User: The target is an HPr domain-containing protein from Alkalibacillus, possibly just one domain: MKEIYTETIQLENQLTMYEILSLHEYSQTVDGDFYFITEHGVVAPRNLPKLVSTFLTLDETSELKVVIEGYDVNQIFTDIKECIKEEEAEKVALV

The starting antibody Fv is: VH: EVQLLESGGGLVQPGGSLRLSCAASGLTSRSAEMTWVRQAPGKGLEWVSGISGSRGSTYYADSVKGRFTISRDNSKNTLYLQMNSLRAEDTAVYYCAKNGVGLPRIKYWGQGTLVTVSS VL: DIQMTQSPSSLSASVGDRVTITCRSSQGISIRLAWYQQKPEKAPQSLIYAIVYLASGVPSRFSGSGSGTDFTLTISNLQPEDFATYYCQQFYSYPFTFGGGTKVEIK

Predicted structure:
């Protein structure tokens, strides 16, 4: 049975274009669905233009709520976090 | 720490078969693509085959298509390459590799296992 | 298939030199280019991904640049441990082809 899982991610940096593209690519191959609830609204990662515009306009310290539907929601959440953290150390230094 | 360890290489005659295994440890995701890359002695790197994690889609270089079959067993964290109808030009060190989640750049490499196809 | 052409195929340089390696794709590949370093008798290691980003643990003397079809790996202040073979790879479309490699040797 599919499960629904909601969790919060604290962004420490604005996402790079690589990280945004990684989320988009992951959404096309995952066995499940996920979307983000942000201060600017709801975005599905399959909608690349909206994903880009949403994440480029978020404050770098924004709180990000993710809603996941799937059979292995904990693994999906781990994968989402891995997409987001590719450049965290480098990005912090550049801000 | 992600570690990849290949096994199953050896000497085989042309036309023969061999099955490579890659044991993965430290993996937290079944979604990242896993890949075989080979390197003939004294030559460059050649992408051979890939398998997507969640949907199991498989991809092959034209040079091996129809002869090689990539598969994985997520319960054992093991990647396989079944090689049939082997030719001398298949002689190489075969590396197991794991991509990052999302975009399919290679993030982790194994040590390699040598396959020699010779009469 | 996308062809990846590296040049030069080899170069000789001294410690402290600045060296530049080029990679050209037969079509546009967006940001989907990676560089790998391979020391003799060792497996390749990730060096740079998405043209410009350093893989974990890679020293800042390595840098990448480029766009479209033309890409460059630069090593500033070359060190003894940098003598290796370098490969580019596109990860835009299957098969994810590699360049032919550039061997960097000590002069």

Where is the site?

Reply: It spans helices carrying Tyr18 to Thr29 and Gln75 to Cys83, plus nearby loops. Binder residues are marked HC (heavy chain) or LC (light chain), numbered sequentially along each; unmarked residues are the target's. All structures and binding outcomes here are computed, not measured.

User: Do HC V101L, HC G102N and LC Y53G make a better binder?

Reply: No, a far poorer one is predicted, with no reliable pose. In CDR-H3, HC Val101 originally packs against Tyr26, Asp79, Glu82 and Cys83, while HC Gly102 skims the surface. Larger residues may crowd this spot, though losing LC Tyr53 could also matter.

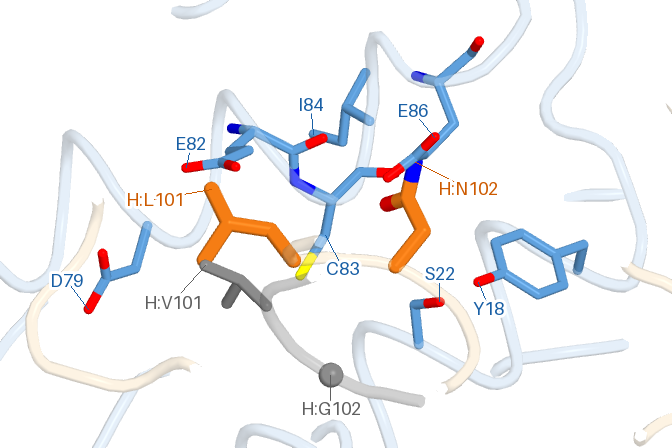
HC V101L and G102N overlaid on the earlier pose near Asp79 and Cys83, with old side chains gray, new ones orange and target residues blue. In every panel, a dashed line is a polar contact in that particular model; the text counts only contacts that most of the models share.

User: Which way does binding move with HC T28D, V101R and R105E?

Reply: It is predicted to stay about flat, so the start remains the running best. HC Arg101 keeps valine's packing and adds salt bridges to Asp79 and Glu82. HC Glu105 trades the Glu86 salt bridge for contact with Tyr18, and HC Asp28 hardly touches. The pose shifts, and gains and losses may cancel.

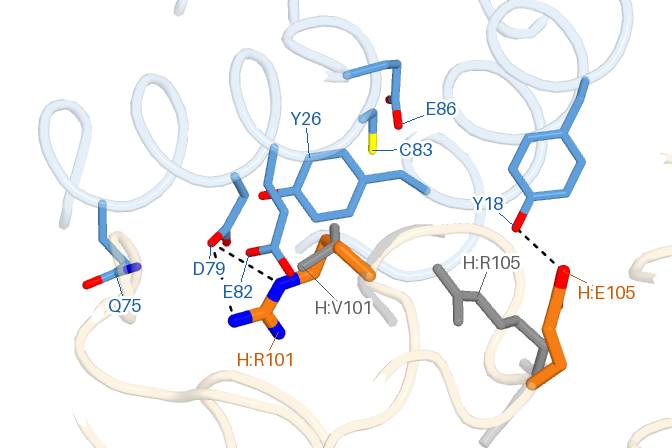
HC V101R and R105E near Tyr18, Asp79, Glu82 and Glu86.

User: How do HC R30Y, R55G and P104W rate for affinity?

Reply: Strongly negative in the prediction, with no dependable pose. HC Arg30's salt bridge to Asp72 is removed. HC Pro104 has no steady contact but may shape CDR-H3; the cause is unresolved.

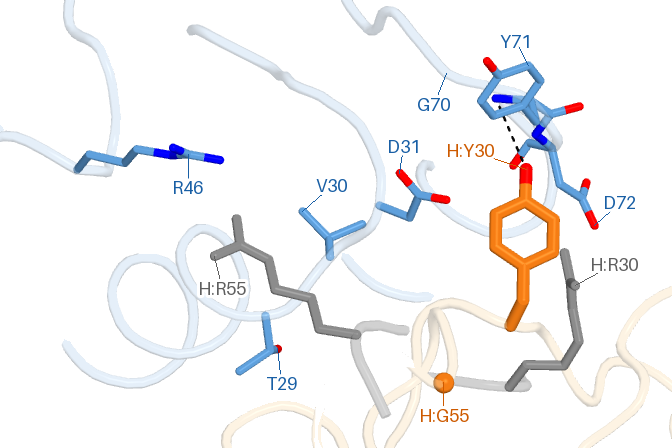
HC R30Y and R55G near Thr29, Arg46 and Asp72.

User: Would HC S29G, HC R55L and LC Y53G improve binding?

Reply: No, predicted binding is far weaker, and the pose is uncertain. Glycine lacks the hydroxyl that HC Ser29 offers Asp79, and these glycines may loosen their loops. Removing HC Arg55's charge near Arg46 evidently cannot compensate.

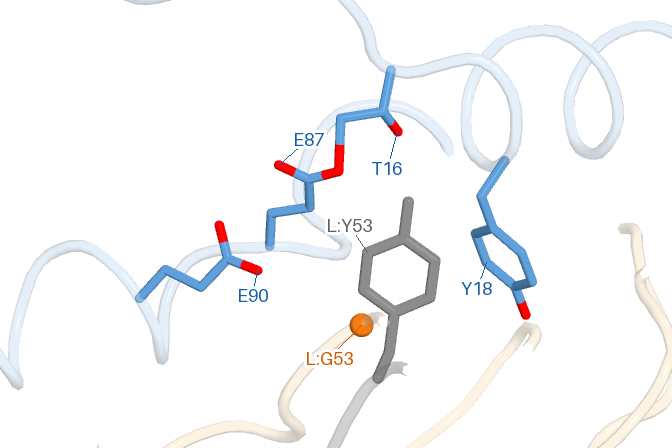
LC Y53G near Thr16, Tyr18 and Glu87.

User: Where do HC G102L, LC Y53F and LC L54V take binding?

Reply: Sharply downward in the model, without a trustworthy pose. All three original residues only graze the target. HC Gly102 lies by Ser22, Glu25, Tyr26 and Cys83, perhaps leaving no room for a side chain.

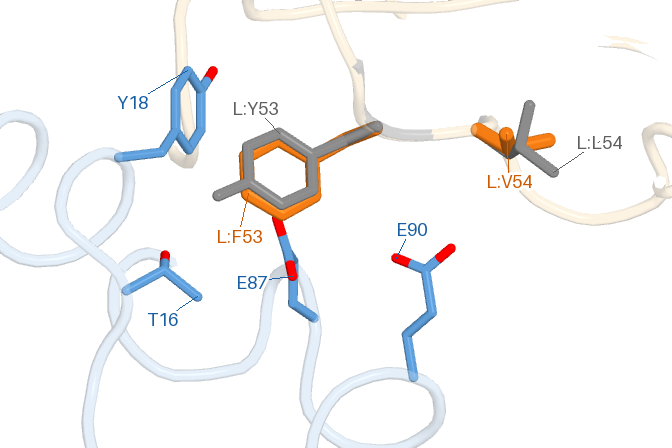
LC Y53F and L54V overlaid on the earlier pose near Tyr18 and Glu90.

User: Rate HC S54F, HC V101W and LC L54R.

Reply: Heavily negative for predicted affinity; no convincing pose emerges. Phenylalanine cannot reproduce HC Ser54's hydrogen bond to the Thr29 backbone, and tryptophan may overfill HC Val101's niche.

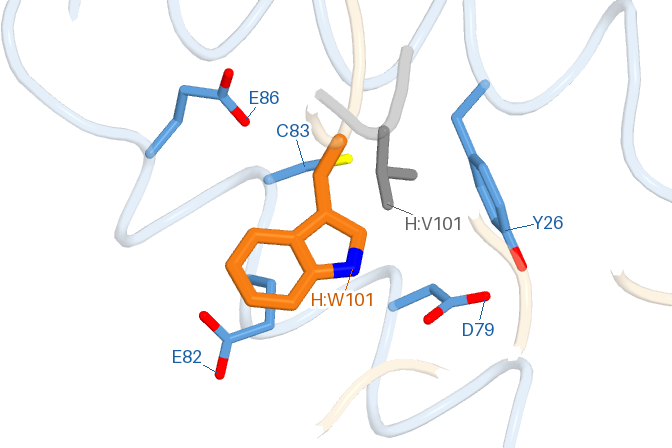
HC V101W near Tyr26, Asp79, Glu82 and Cys83.

User: Is the HC R30Y, E33L and S52Y version better?

Reply: Yes, it is predicted to bind better and becomes the running best. HC Tyr30 exchanges the Asp72 salt bridge for packing against Gln75. HC Tyr52 reaches Thr29, which serine did not, and HC Arg55 gains a hydrogen bond to the Val30 backbone. HC Leu33 makes no steady contact. The rings plausibly cover more surface, though neither is tested alone.

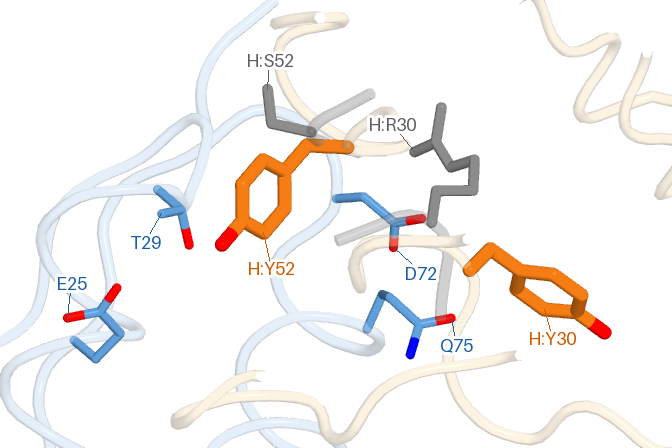
HC R30Y and S52Y near Thr29, Asp72 and Gln75.

User: If the running best acquires HC S29T, HC R105Q and LC I31L, what happens?

Reply: Predicted binding falls. HC Thr29 keeps the Asp79 hydrogen bond and adds Gln75, but HC Gln105 swaps the Glu86 salt bridge for a hydrogen bond to Tyr18. LC Leu31 keeps Leu21 but loses Tyr18. The pose shifts and CDR-H2 loses its bonds to the target backbone, probably outweighing the gains.

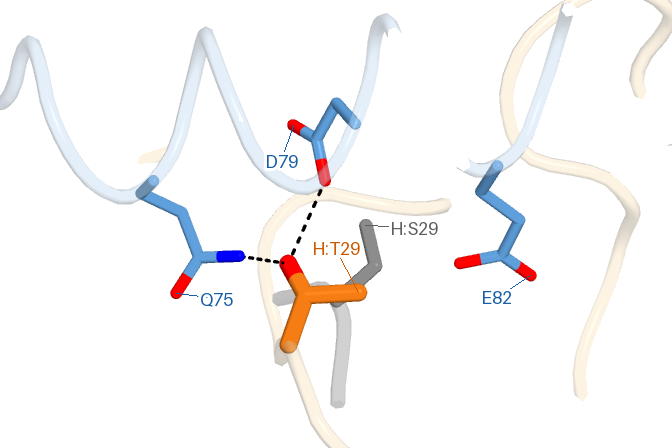
HC S29T near Gln75, Asp79 and Glu82.

User: Are HC S54N, R55N and V101Y positive, negative or null?

Reply: Strongly negative, as modelled. Both asparagines merely brush Thr29, losing the bonds to the Thr29 and Val30 backbone. In the shifted pose, HC Tyr101 packs only against Glu82, suggesting its ring cannot settle where valine does.

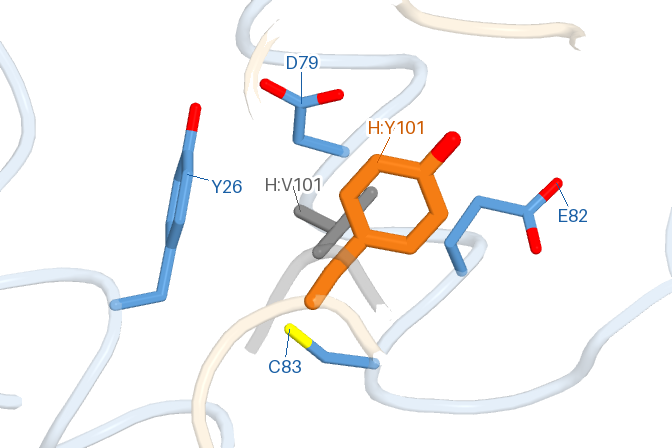
HC V101Y near Tyr26, Asp79, Glu82 and Cys83.

User: Do HC R55H, HC V101H and LC Y53E beat the running best?

Reply: No, much poorer binding is predicted, with a shifted pose. HC His55 loses the Val30 bond, perhaps lacking arginine's reach. HC His101 hydrogen-bonds to Glu82 but gives up packing on Tyr26 and Cys83. LC Glu53 lies against Thr16 instead of Tyr18 and Ala89.

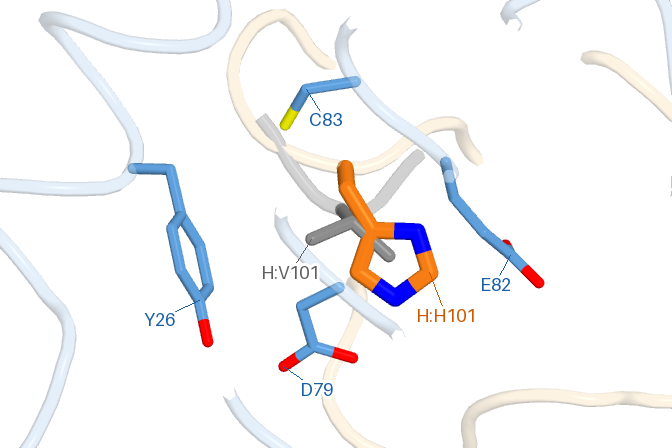
HC V101H near Tyr26, Asp79, Glu82 and Cys83.

User: Which direction with HC L103Q, LC A50S and LC S56R?

Reply: Steeply downward, by prediction, with no reliable pose. HC Leu103 rests on Tyr18, Leu21, Ser22 and Glu25, and LC Ala50 on Tyr18; LC Ser56 is peripheral. Polar replacements probably suit this largely hydrophobic patch poorly.

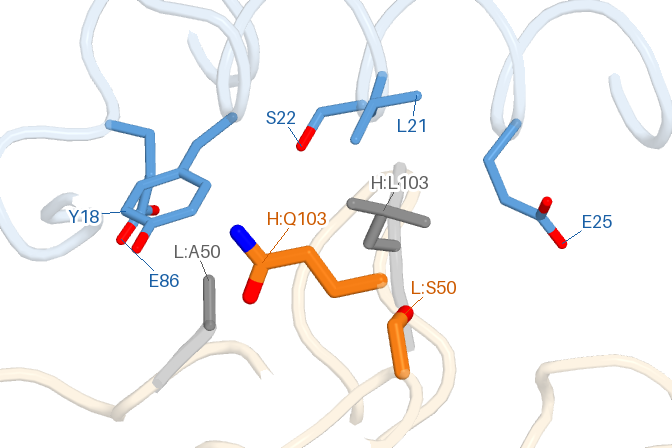
HC L103Q and LC A50S near Tyr18, Leu21 and Ser22.

User: How would you rate HC L33E, HC Y52S and LC R32Y?

Reply: Negative for computed affinity. The HC changes restore starting residues, removing HC Tyr52's packing on Thr29, and CDR-H2 loses bonds to the target backbone. LC Tyr32 replaces the Glu25 salt bridge with a hydrogen bond and packing. Either the reversions or the lost charge could be responsible.

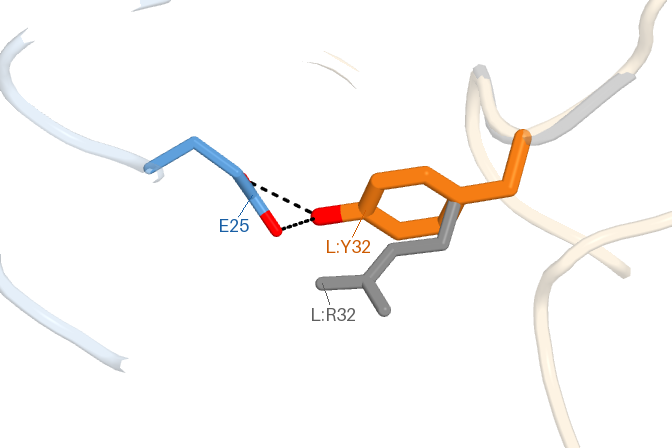
LC R32Y beside Glu25, with the old binder overlaid on the new pose.

User: Do HC M34K, HC G100A and LC Y94F give a better binder?

Reply: Yes, the prediction improves, making this the running best. None touches the target steadily, before or after, so contacts don't explain it. Alanine might stiffen CDR-H3, but that is conjecture.

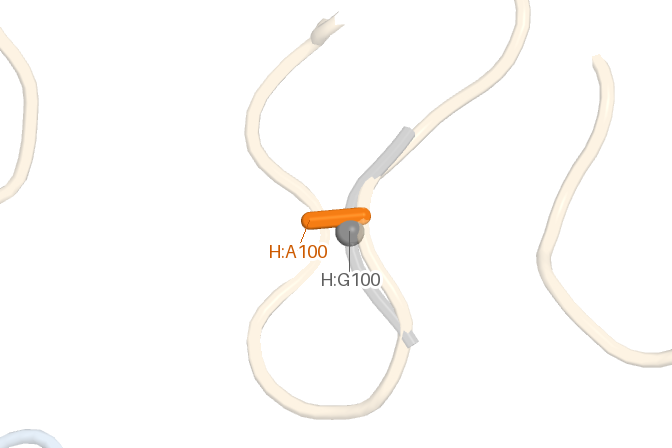
HC G100A, with no target residue close enough to draw.

User: Where does binding go with HC S57D, LC S30D and LC F96L?

Reply: Upward in the model, and these changes are carried forward. None of these positions makes steady contact either. However, HC Arg55 gains a hydrogen bond to the Gln28 backbone and no longer sits near the like-charged Arg46, suggesting an indirect benefit.

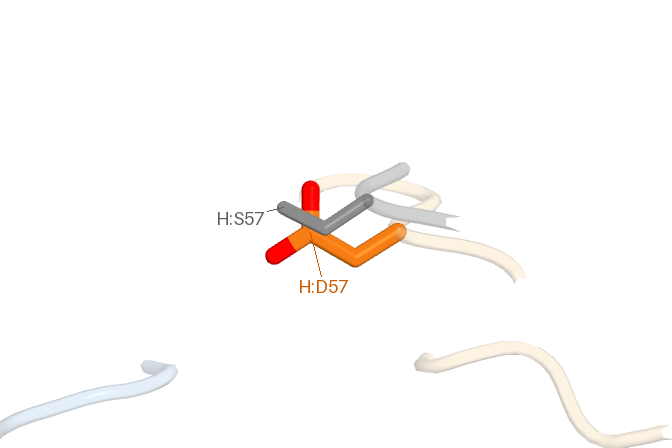
HC S57D, with no target residue close enough to draw.

User: What is the rating for HC S31Y, HC R105M and LC L54Y?

Reply: Strongly negative for predicted affinity. HC Tyr31 reaches Asp72 and Gln75, while its CDR-H1 neighbors lose hydrogen bonds to them, suggesting displacement. HC Met105 forfeits the Glu86 salt bridge and Tyr18 hydrogen bond. LC Tyr54 trades Val92 packing for a backbone bond with Glu90.

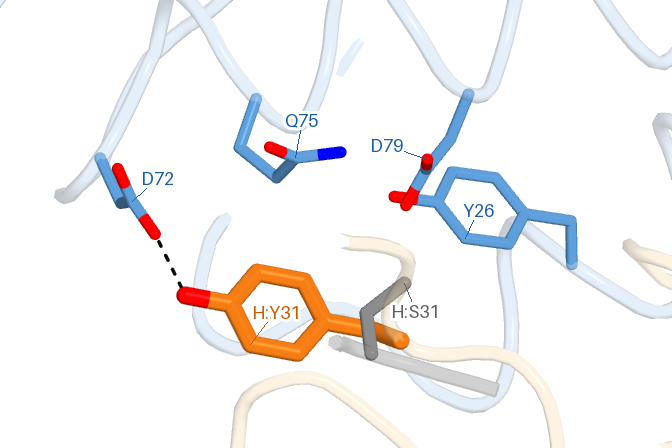
HC S31Y near Tyr26, Asp72, Gln75 and Asp79.

User: Is a version with HC S54L, L103R and K107Y better?

Reply: No, it is predicted to be far worse, with no credible pose. It removes the hydroxyl that bonds to Thr29, puts charge where leucine meets Tyr18 and Leu21, and eliminates HC Lys107's salt bridges to Glu86 and Glu88. Any of these could hurt.

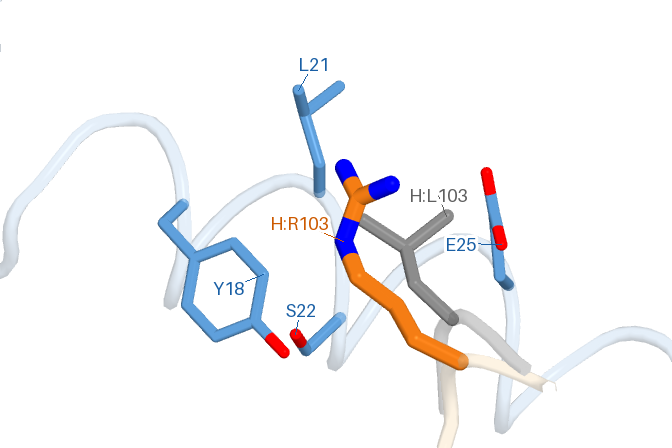
HC L103R near Tyr18, Leu21, Ser22 and Glu25.

User: Which design is best overall?

Reply: The one carrying HC R30Y, E33L, M34K, S52Y, S57D and G100A with LC S30D, Y94F and F96L. It is predicted to bind far better than the start, with a confidently modelled interface: VH: EVQLLESGGGLVQPGGSLRLSCAASGLTSYSALKTWVRQAPGKGLEWVSGIYGSRGDTYYADSVKGRFTISRDNSKNTLYLQMNSLRAEDTAVYYCAKNAVGLPRIKYWGQGTLVTVSS VL: DIQMTQSPSSLSASVGDRVTITCRSSQGIDIRLAWYQQKPEKAPQSLIYAIVYLASGVPSRFSGSGSGTDFTLTISNLQPEDFATYYCQQFYSFPLTFGGGTKVEIK

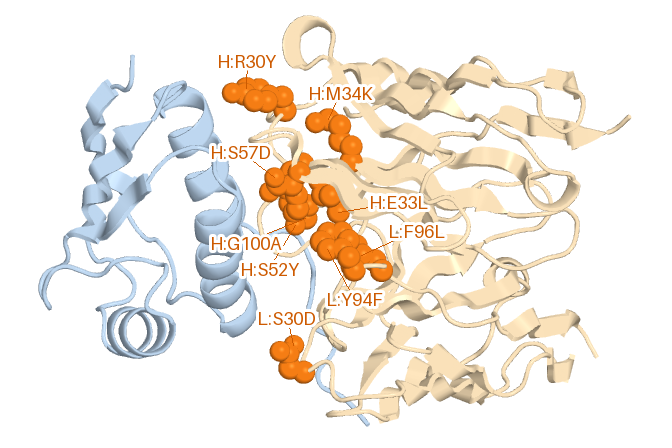
The final complex, target pale blue and binder pale orange, with changed side chains as orange spheres.

User: What does this target want from a binder?

Reply: The predictions favor a compact, nonpolar CDR-H3 tip: HC Val101 against Tyr26 and Cys83, glycine at HC 102, and HC Leu103 on Tyr18 and Leu21, supported by LC Ile31 and LC Ala50. Flexible arginine also appears tolerated at HC 101. HC Arg105 and HC Lys107 supply positive charge for the acidic loop around Glu86.

In CDR-H1 and CDR-H2, they favor small hydroxyl groups, with HC Ser29 and HC Ser31 facing Asp79 and HC Ser54 facing the Thr29 backbone. HC Arg55 adds a long hydrogen-bond donor, while HC Tyr30 and HC Tyr52 cover Gln75 and Thr29.

They disfavor rings at HC 101, side chains at HC 102, polar residues at HC 103, and replacing HC Ser54 or HC Arg55. Because the changes come in groups, each of these preferences is an inference.